Q: The target is an HxlR family transcriptional regulator from Alphaproteobacteria.

Target sequence: MGGMTAPCPIALTMDVLGDRWSLVVLRDIMFGGRRTFRDLLSGSPEGIASNILSARLKRLVAEGLLTKRPDPGHSQRVHYTLTAPAIALVPVMATLSAWGRAHRPGAGSACSCGQLAQLDGAADWQAVMDALTARHLADPEGGLTAPLPPILARLATPPGRAQTETMP

Starting minibinder: GWKESLRYIVENKDKYFDLFANMSPEEIDAHFRDLVKEVSDDAFDIIMEFVLAVDDIEGKDLKKFEKKFRKFIRNLEKLLQ

Predicted starting complex, target first:
Amino acid sequence: MGGMTAPCPIALTMDVLGDRWSLVVLRDIMFGGRRTFRDLLSGSPEGIASNILSARLKRLVAEGLLTKRPDPGHSQRVHYTLTAPAIALVPVMATLSAWGRAHRPGAGSACSCGQLAQLDGAADWQAVMDALTARHLADPEGGLTAPLPPILARLATPPGRAQTETMP
Amino acid sequence: GWKESLRYIVENKDKYFDLFANMSPEEIDAHFRDLVKEVSDDAFDIIMEFVLAVDDIEGKDLKKFEKKFRKFIRNLEKLLQ
Repeated sequence: MGGMTAPCPIALTMDVLGDRWSLVVLRDIMFGGRRTFRDLLSGSPEGIASNILSARLKRLVAEGLLTKRPDPGHSQRVHYTLTAPAIALVPVMATLSAWGRAHRPGAGSACSCGQLAQLDGAADWQAVMDALTARHLADPEGGLTAPLPPILARLATPPGRAQTETMP
Repeated sequence: GWKESLRYIVENKDKYFDLFANMSPEEIDAHFRDLVKEVSDDAFDIIMEFVLAVDDIEGKDLKKFEKKFRKFIRNLEKLLQ
């Protein structure tokens, strides 16, 4: 009882990120370049269900990791924009990816997290965070429409390419 | 293609009402999983509005389900005109 006056920072982090999907969704936004519900759903390498994606996006917005911005051409559709706290997770995502590659059988490079392995140390992580800050925070409208800068383009995986090769 | 699939649903709406009313929200989501990859943005929005609205229904409230299904069909009819 007395030990709860200053909760553990890891435990507090788990209140926000401690589920199967929150970091995976953030990965797809940060490194996959997917900014809409449809792109996130269609481009999910793990096949996230639509109701789970909807709930996770709502939660990430409520917890201050994402904001919604109106789509310039469709007022009912939104783009998701990273916040500064979310961008600060880049080093966490990079080390989590490295751990997974080292310790999880079958870890591959099919998703954007495979290219996170090419990030070597704090300087690379800072460059990615700076690029995300410029795109999501400094110029949020231009960042919705401009091509990805080279550092982010190298991390992005084309959304849904393997999943759309068959037509009904 | 996808327009023909959606037109078939509209033309057979009573059959699909019965079919979807007996499905879980997860089964309805799965029913559209491949189709939503092919459709236009407007069709995507109509389908996802239905799928997510049905998932939001507490319990087995057929009256609320019917409202959501009728809106879905109306929106599809408008799209496919």

A: Every structure and outcome here comes from computational prediction, with nothing measured in an assay.

Q: What does E26D+R33Q+L52Y do to the binder?

A: Computed binding goes down sharply, so the starting design remains the parent. Its Leu52 rests against target Ser50, Asn51 and Ser54, while its Arg33 only grazes the target and its Glu26 makes no lasting contact. The mutant cannot be placed reliably. Tyrosine may be too bulky at 52, but the three substitutions cannot be separated.

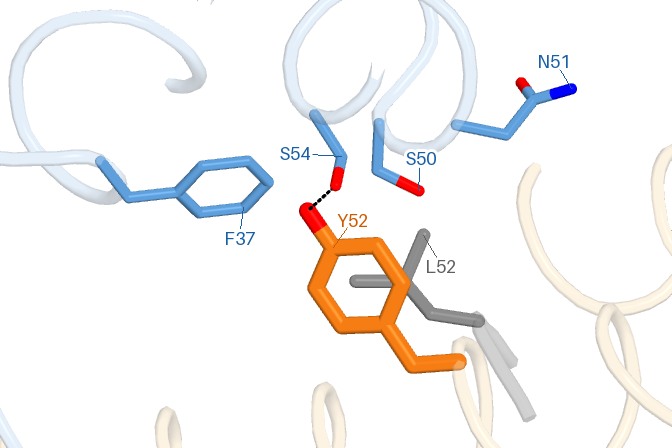
L52Y beside target Phe37, Ser50, Asn51 and Ser54, with the old side chain gray, the new one orange and target residues blue. Throughout, dashed lines are the polar contacts of just the one model drawn; the text follows the consensus of the predictions, so the two can differ.

Q: What about F44Y?

A: This is expected to be a much weaker binder, and it is dropped. The parent's Phe44 lies against target Phe37, Arg38 and Leu41, whereas the mutant's position is uncertain. Tyrosine adds only a hydroxyl, which suggests that this largely nonpolar patch lacks either room or a hydrogen-bond partner for it.

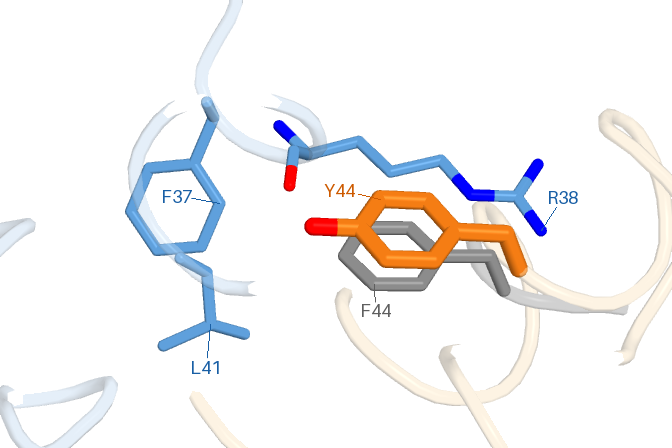
F44Y with target Phe37, Arg38 and Leu41.

Q: How does V36I+K37R+V39I fare?

A: Computed binding stays about level, and the parent is kept. Binder residues 36 and 39 hydrogen-bond to target Arg38 through their backbone, both before and after. The new Ile36 also reaches target Leu41, and binder residue 37 goes from brushing target Arg38 to resting on Ser42, without a net gain.

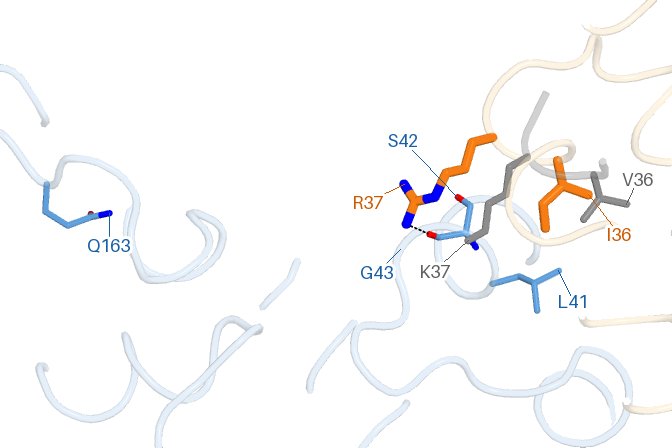
K37R and V36I with target Leu41, Ser42, Gly43 and Gln163.

Q: And M48I?

A: Computed binding goes up, making this mutant the parent. Binder Met48 touches target Phe37 and Leu41, while Ile48 keeps only Phe37, so the contacts alone do not explain the gain. Perhaps the shorter, stiffer hydrophobic side chain gives up less freedom when it settles against the ring.

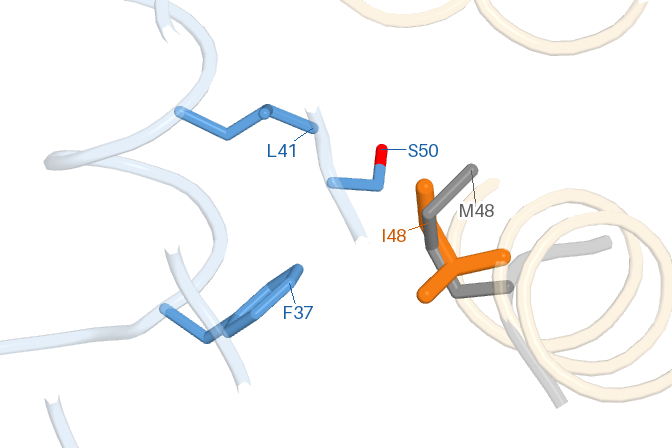
M48I with target Phe37, Leu41 and Ser50.

Q: What happens with L52I?

A: The prediction is a far weaker binder, so leucine stays. Binder Leu52 fits against target Ser50, Asn51 and Ser54, but isoleucine only skims Phe37, Ser50 and Ser54. The two side chains match in size and are similarly hydrophobic, which points to shape: isoleucine branches closer to the backbone.

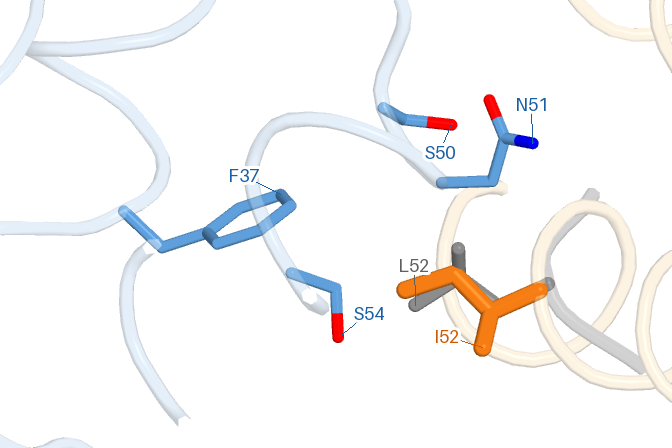
L52I with target Phe37, Ser50, Asn51 and Ser54.

Q: And L52K, at the same position?

A: Computed binding again falls steeply, and the parent stands. Lysine gives up leucine's close fit and makes only glancing contact with target Phe37 and Ser54. A flexible, charged chain probably suits this uncharged patch poorly.

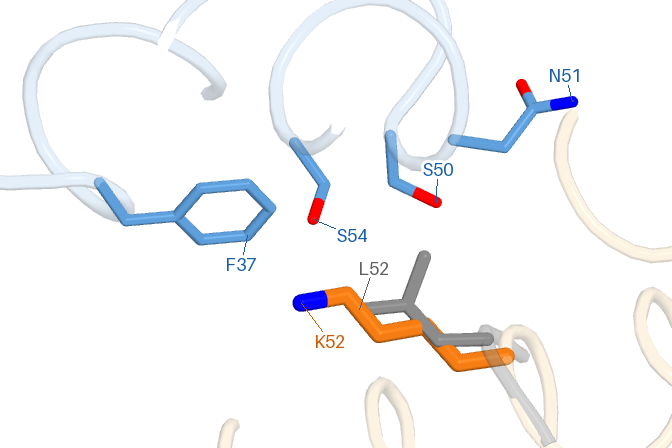
L52K with target Phe37, Ser50, Asn51 and Ser54.

Q: What does K60G do?

A: It lowers computed binding and is not kept. Binder position 60 lies in a loop, where neither lysine nor glycine engages the target consistently, so contacts offer no explanation. Glycine might loosen the binder's own fold.

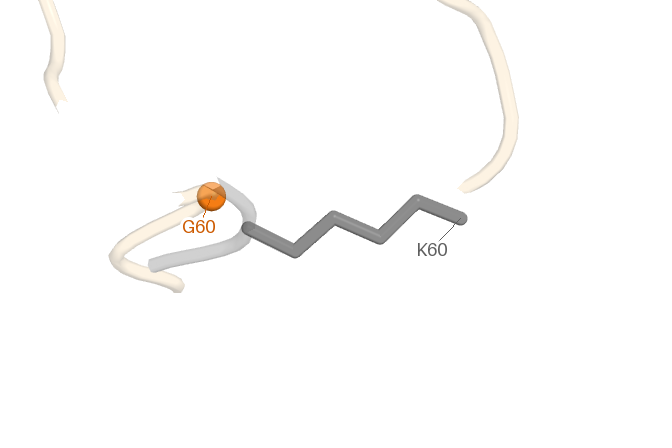
K60G, with no target residue near enough to be drawn.

Q: How about D29Q+K37Q+V39A?

A: A much weaker binder is expected, and the parent is unchanged. In the parent, Asp29 hydrogen-bonds to target Ser50, Lys37 leans on target Ser42, and the Val39 backbone bonds to target Arg38. No dependable arrangement emerges for the mutant. Losing the aspartate is a plausible cause, though this combination does not isolate it.

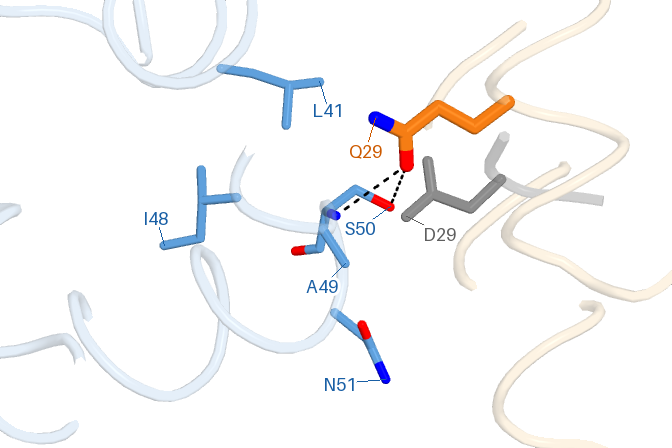
D29Q with target Leu41, Ile48, Ala49, Ser50 and Asn51.

Q: What comes of D29L+D41W+D55Y?

A: Computed binding drops a long way, so all three aspartates stay. Besides the bonds from binder Asp29 to target Ser50, the parent has salt bridges from its Asp41 to target Arg38 and Arg77, and a hydrogen bond from its Asp55 to target Asn51. The mutant has no trustworthy placement. Stripping negative charge from beside the arginines is probably costly, but any of the substitutions could contribute.

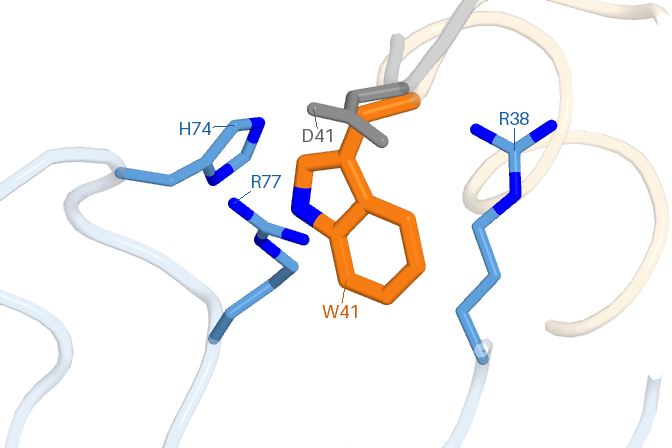
D41W, with the mutant laid onto the parent's pose, beside target Arg38, His74 and Arg77.

Q: What about D45Y?

A: This mutant is expected to be a stronger binder and becomes the parent. Binder Asp45 forms a salt bridge with target Arg77 in the starting design, but has no regular partner once M48I is present. Tyrosine lies against His74, Gln76 and Arg77 in a target loop. Its broad ring likely covers surface that the short aspartate leaves unused.

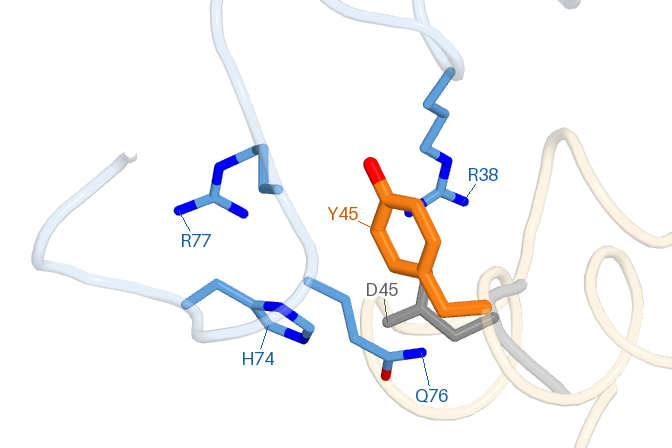
D45Y with target Arg38, His74, Gln76 and Arg77.

Q: How does D29S+R33G+L52M compare?

A: Computed binding goes down heavily, and the mutant is set aside. Binder Ser29 loses the aspartate's hydrogen bonds to target Ser50. The new Met52 meets target Phe37 and Ser54 but lacks leucine's hold on Ser50 and Asn51. Binder position 33 has no persistent contact in either form, although glycine may destabilize its helix. The loss could have several sources.

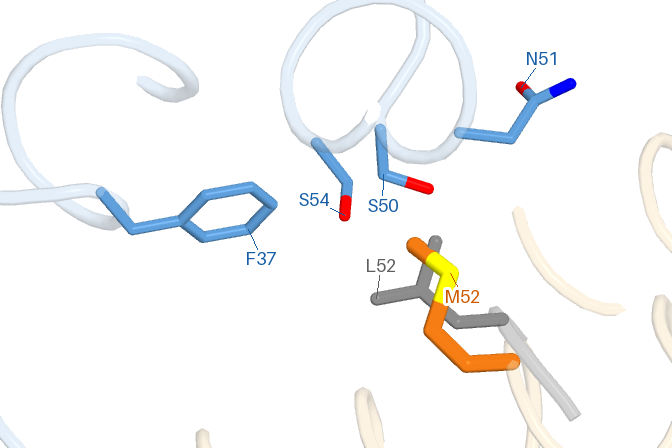
L52M with target Phe37, Ser50, Asn51 and Ser54.

Q: And D29I+S40H+Y45F?

A: It is predicted to bind far more weakly, so the parent carries on. Binder Phe45 keeps tyrosine's contacts with target His74, Gln76 and Arg77, and binder residue 40 hardly reaches target Arg38 either way. The clearest change is at binder position 29, which trades hydrogen bonds to target Ser50 for contact with Asn51. That makes D29I the likeliest cause, without proving it.

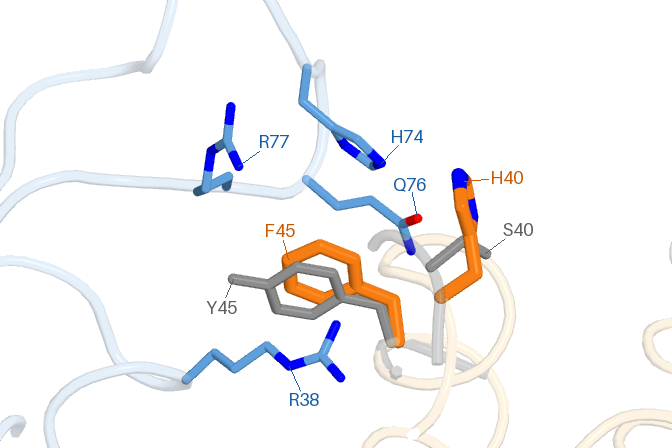
Y45F and S40H with target Arg38, His74, Gln76 and Arg77.

Q: What is the result of V36I+E38L+D55M?

A: Computed binding rises, and all three substitutions pass into the new parent. Binder Ile36 retains the backbone bond to target Arg38 and adds nonpolar contact with Leu41. Binder Leu38, like the glutamate before it, is only marginally near target Arg38. Binder Met55 still lies against target Asn51 but loses the hydrogen bond, while binder Asp29 sits less snugly on target Ser50 yet stays bonded to it. No single substitution can take the credit, and V36I also appears in the earlier mutant that makes no difference.

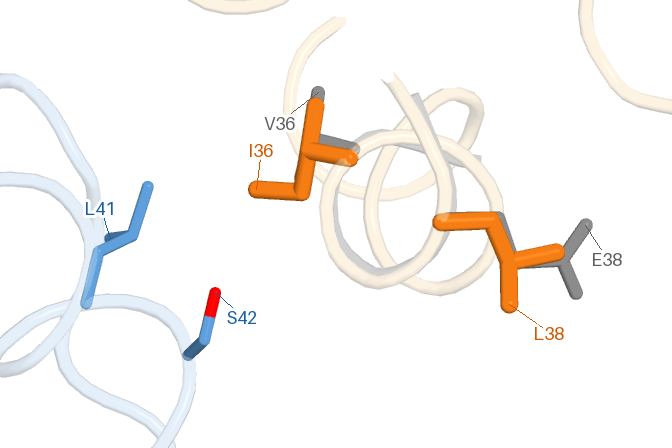
V36I and E38L with target Leu41 and Ser42.

Q: What does M55L change?

A: Computed binding is essentially unchanged, and methionine stays. Both side chains rest against target Asn51, suggesting that binder position 55 is less particular about shape than position 52.

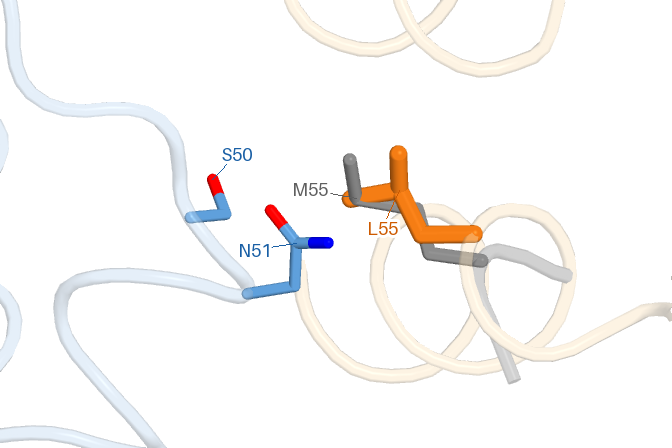
M55L with target Ser50 and Asn51.

Q: How does D29L+S40G+Y45K turn out?

A: Predicted binding is much weaker, and nothing is carried forward. The mutant's place on the target is unresolved. Chemically, leucine cannot reproduce the side-chain bonds from binder Asp29 to target Ser50, and lysine would replace the binder's Tyr45 ring with a positive charge near target Arg77. Binder Ser40 makes little contact, though glycine could slacken its loop. Each may play a part.

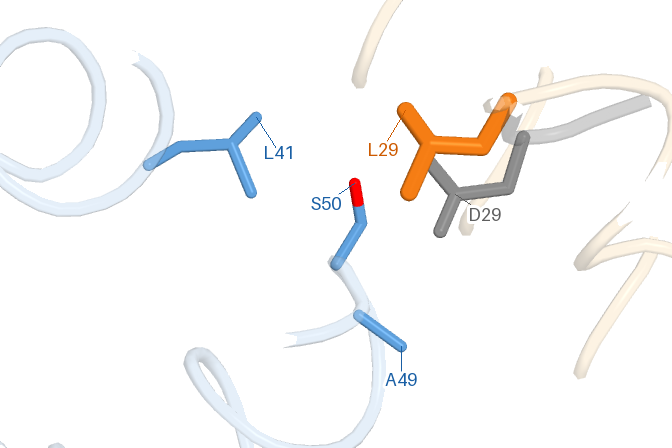
D29L, with the mutant laid onto the parent's pose, beside target Leu41, Ala49 and Ser50.

Q: What about D29Q alone?

A: Computed binding goes down by a large margin, so aspartate is retained. Glutamine still hydrogen-bonds to target Ser50 but loses the bond to that residue's backbone. The binder also shifts: its Arg33 no longer bonds to the backbone of target Ile48, and its Ile36 leaves target Leu41. This single substitution suggests that the short, charged aspartate helps position the whole helix, consistent with the losses in every combination that replaces it.

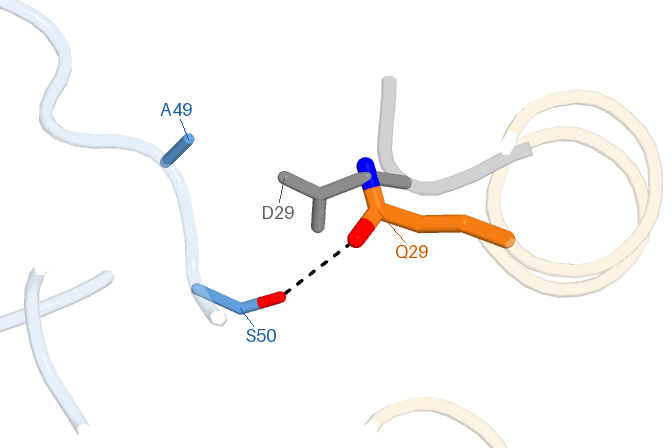
D29Q with target Ala49 and Ser50.

Q: And D42L?

A: The mutant is expected to be a far weaker binder and is discarded. Binder Asp42 hydrogen-bonds to target His74, whereas leucine finds no stable partner. Binder Tyr45 loses its contact with that histidine too, so the aspartate may help hold the target loop against the ring.

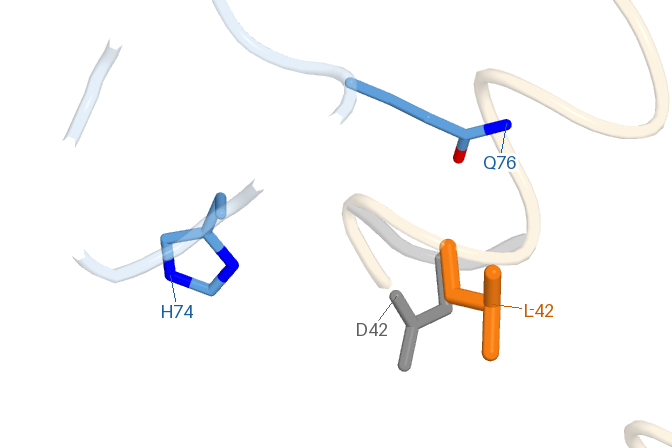
D42L with target His74 and Gln76.

Q: What happens with M55N?

A: Computed binding goes down, leaving the parent in place. Asparagine touches target Asn51 as methionine does, but elsewhere binder Arg33 loses its bond to the backbone of target Ile48. Since leucine is tolerated, a longer or more nonpolar side chain seems preferable at 55, although the local contacts do not show why.

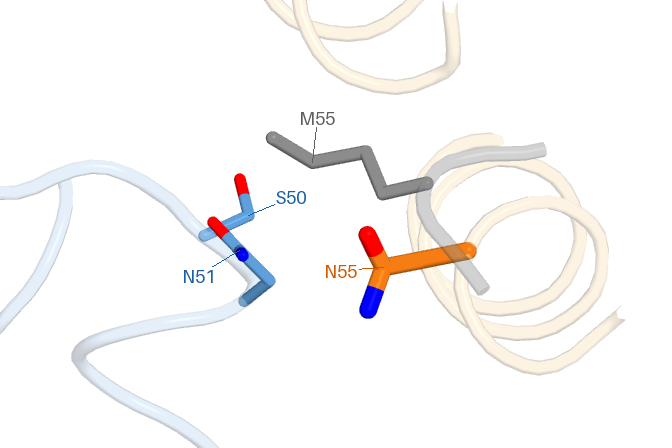
M55N with target Ser50 and Asn51.

Q: Which design is best overall?

A: It is the one carrying V36I+E38L+D45Y+M48I+D55M. It is expected to be a much stronger binder than the starting design, and its interface is predicted with confidence.

Its sequence: GWKESLRYIVENKDKYFDLFANMSPEEIDAHFRDLIKLVSDDAFYIIIEFVLAVMDIEGKDLKKFEKKFRKFIRNLEKLLQ

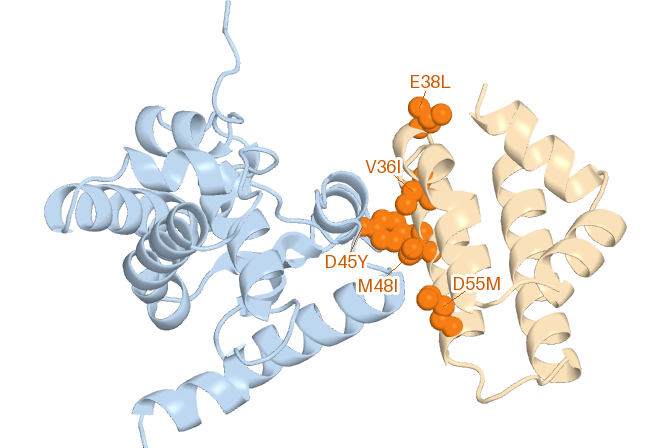
The whole final complex, with the target pale blue, the binder pale orange and the side chains that differ from the start as orange spheres.

Q: What does this target want from a binder?

A: The predictions favor a closely fitted hydrophobic center along a binder helix: Phe44 against target Phe37, Arg38 and Leu41, isoleucine at 48 against target Phe37, and leucine at 52 against target Ser50, Asn51 and Ser54. They also favor tyrosine at 45 over the target's His74, Gln76 and Arg77, and methionine or leucine at 55 beside target Asn51.

Around that center, they favor binder aspartates: Asp29 for target Ser50, Asp42 for target His74, and probably Asp41 for target Arg38 and Arg77, though that one is never changed alone. Binder residues 36 and 39 hold target Arg38 through their backbone. The binder's Ile36 and Arg33 cover target Leu41, with that arginine also bonding to the backbone of target Ile48.

The predictions argue against replacing binder Asp29 or Leu52, and against tyrosine at 44, leucine at 42, asparagine at 55 or glycine at 60. Even substitutions that look conservative, such as F44Y and L52I, can carry a large cost in computed binding.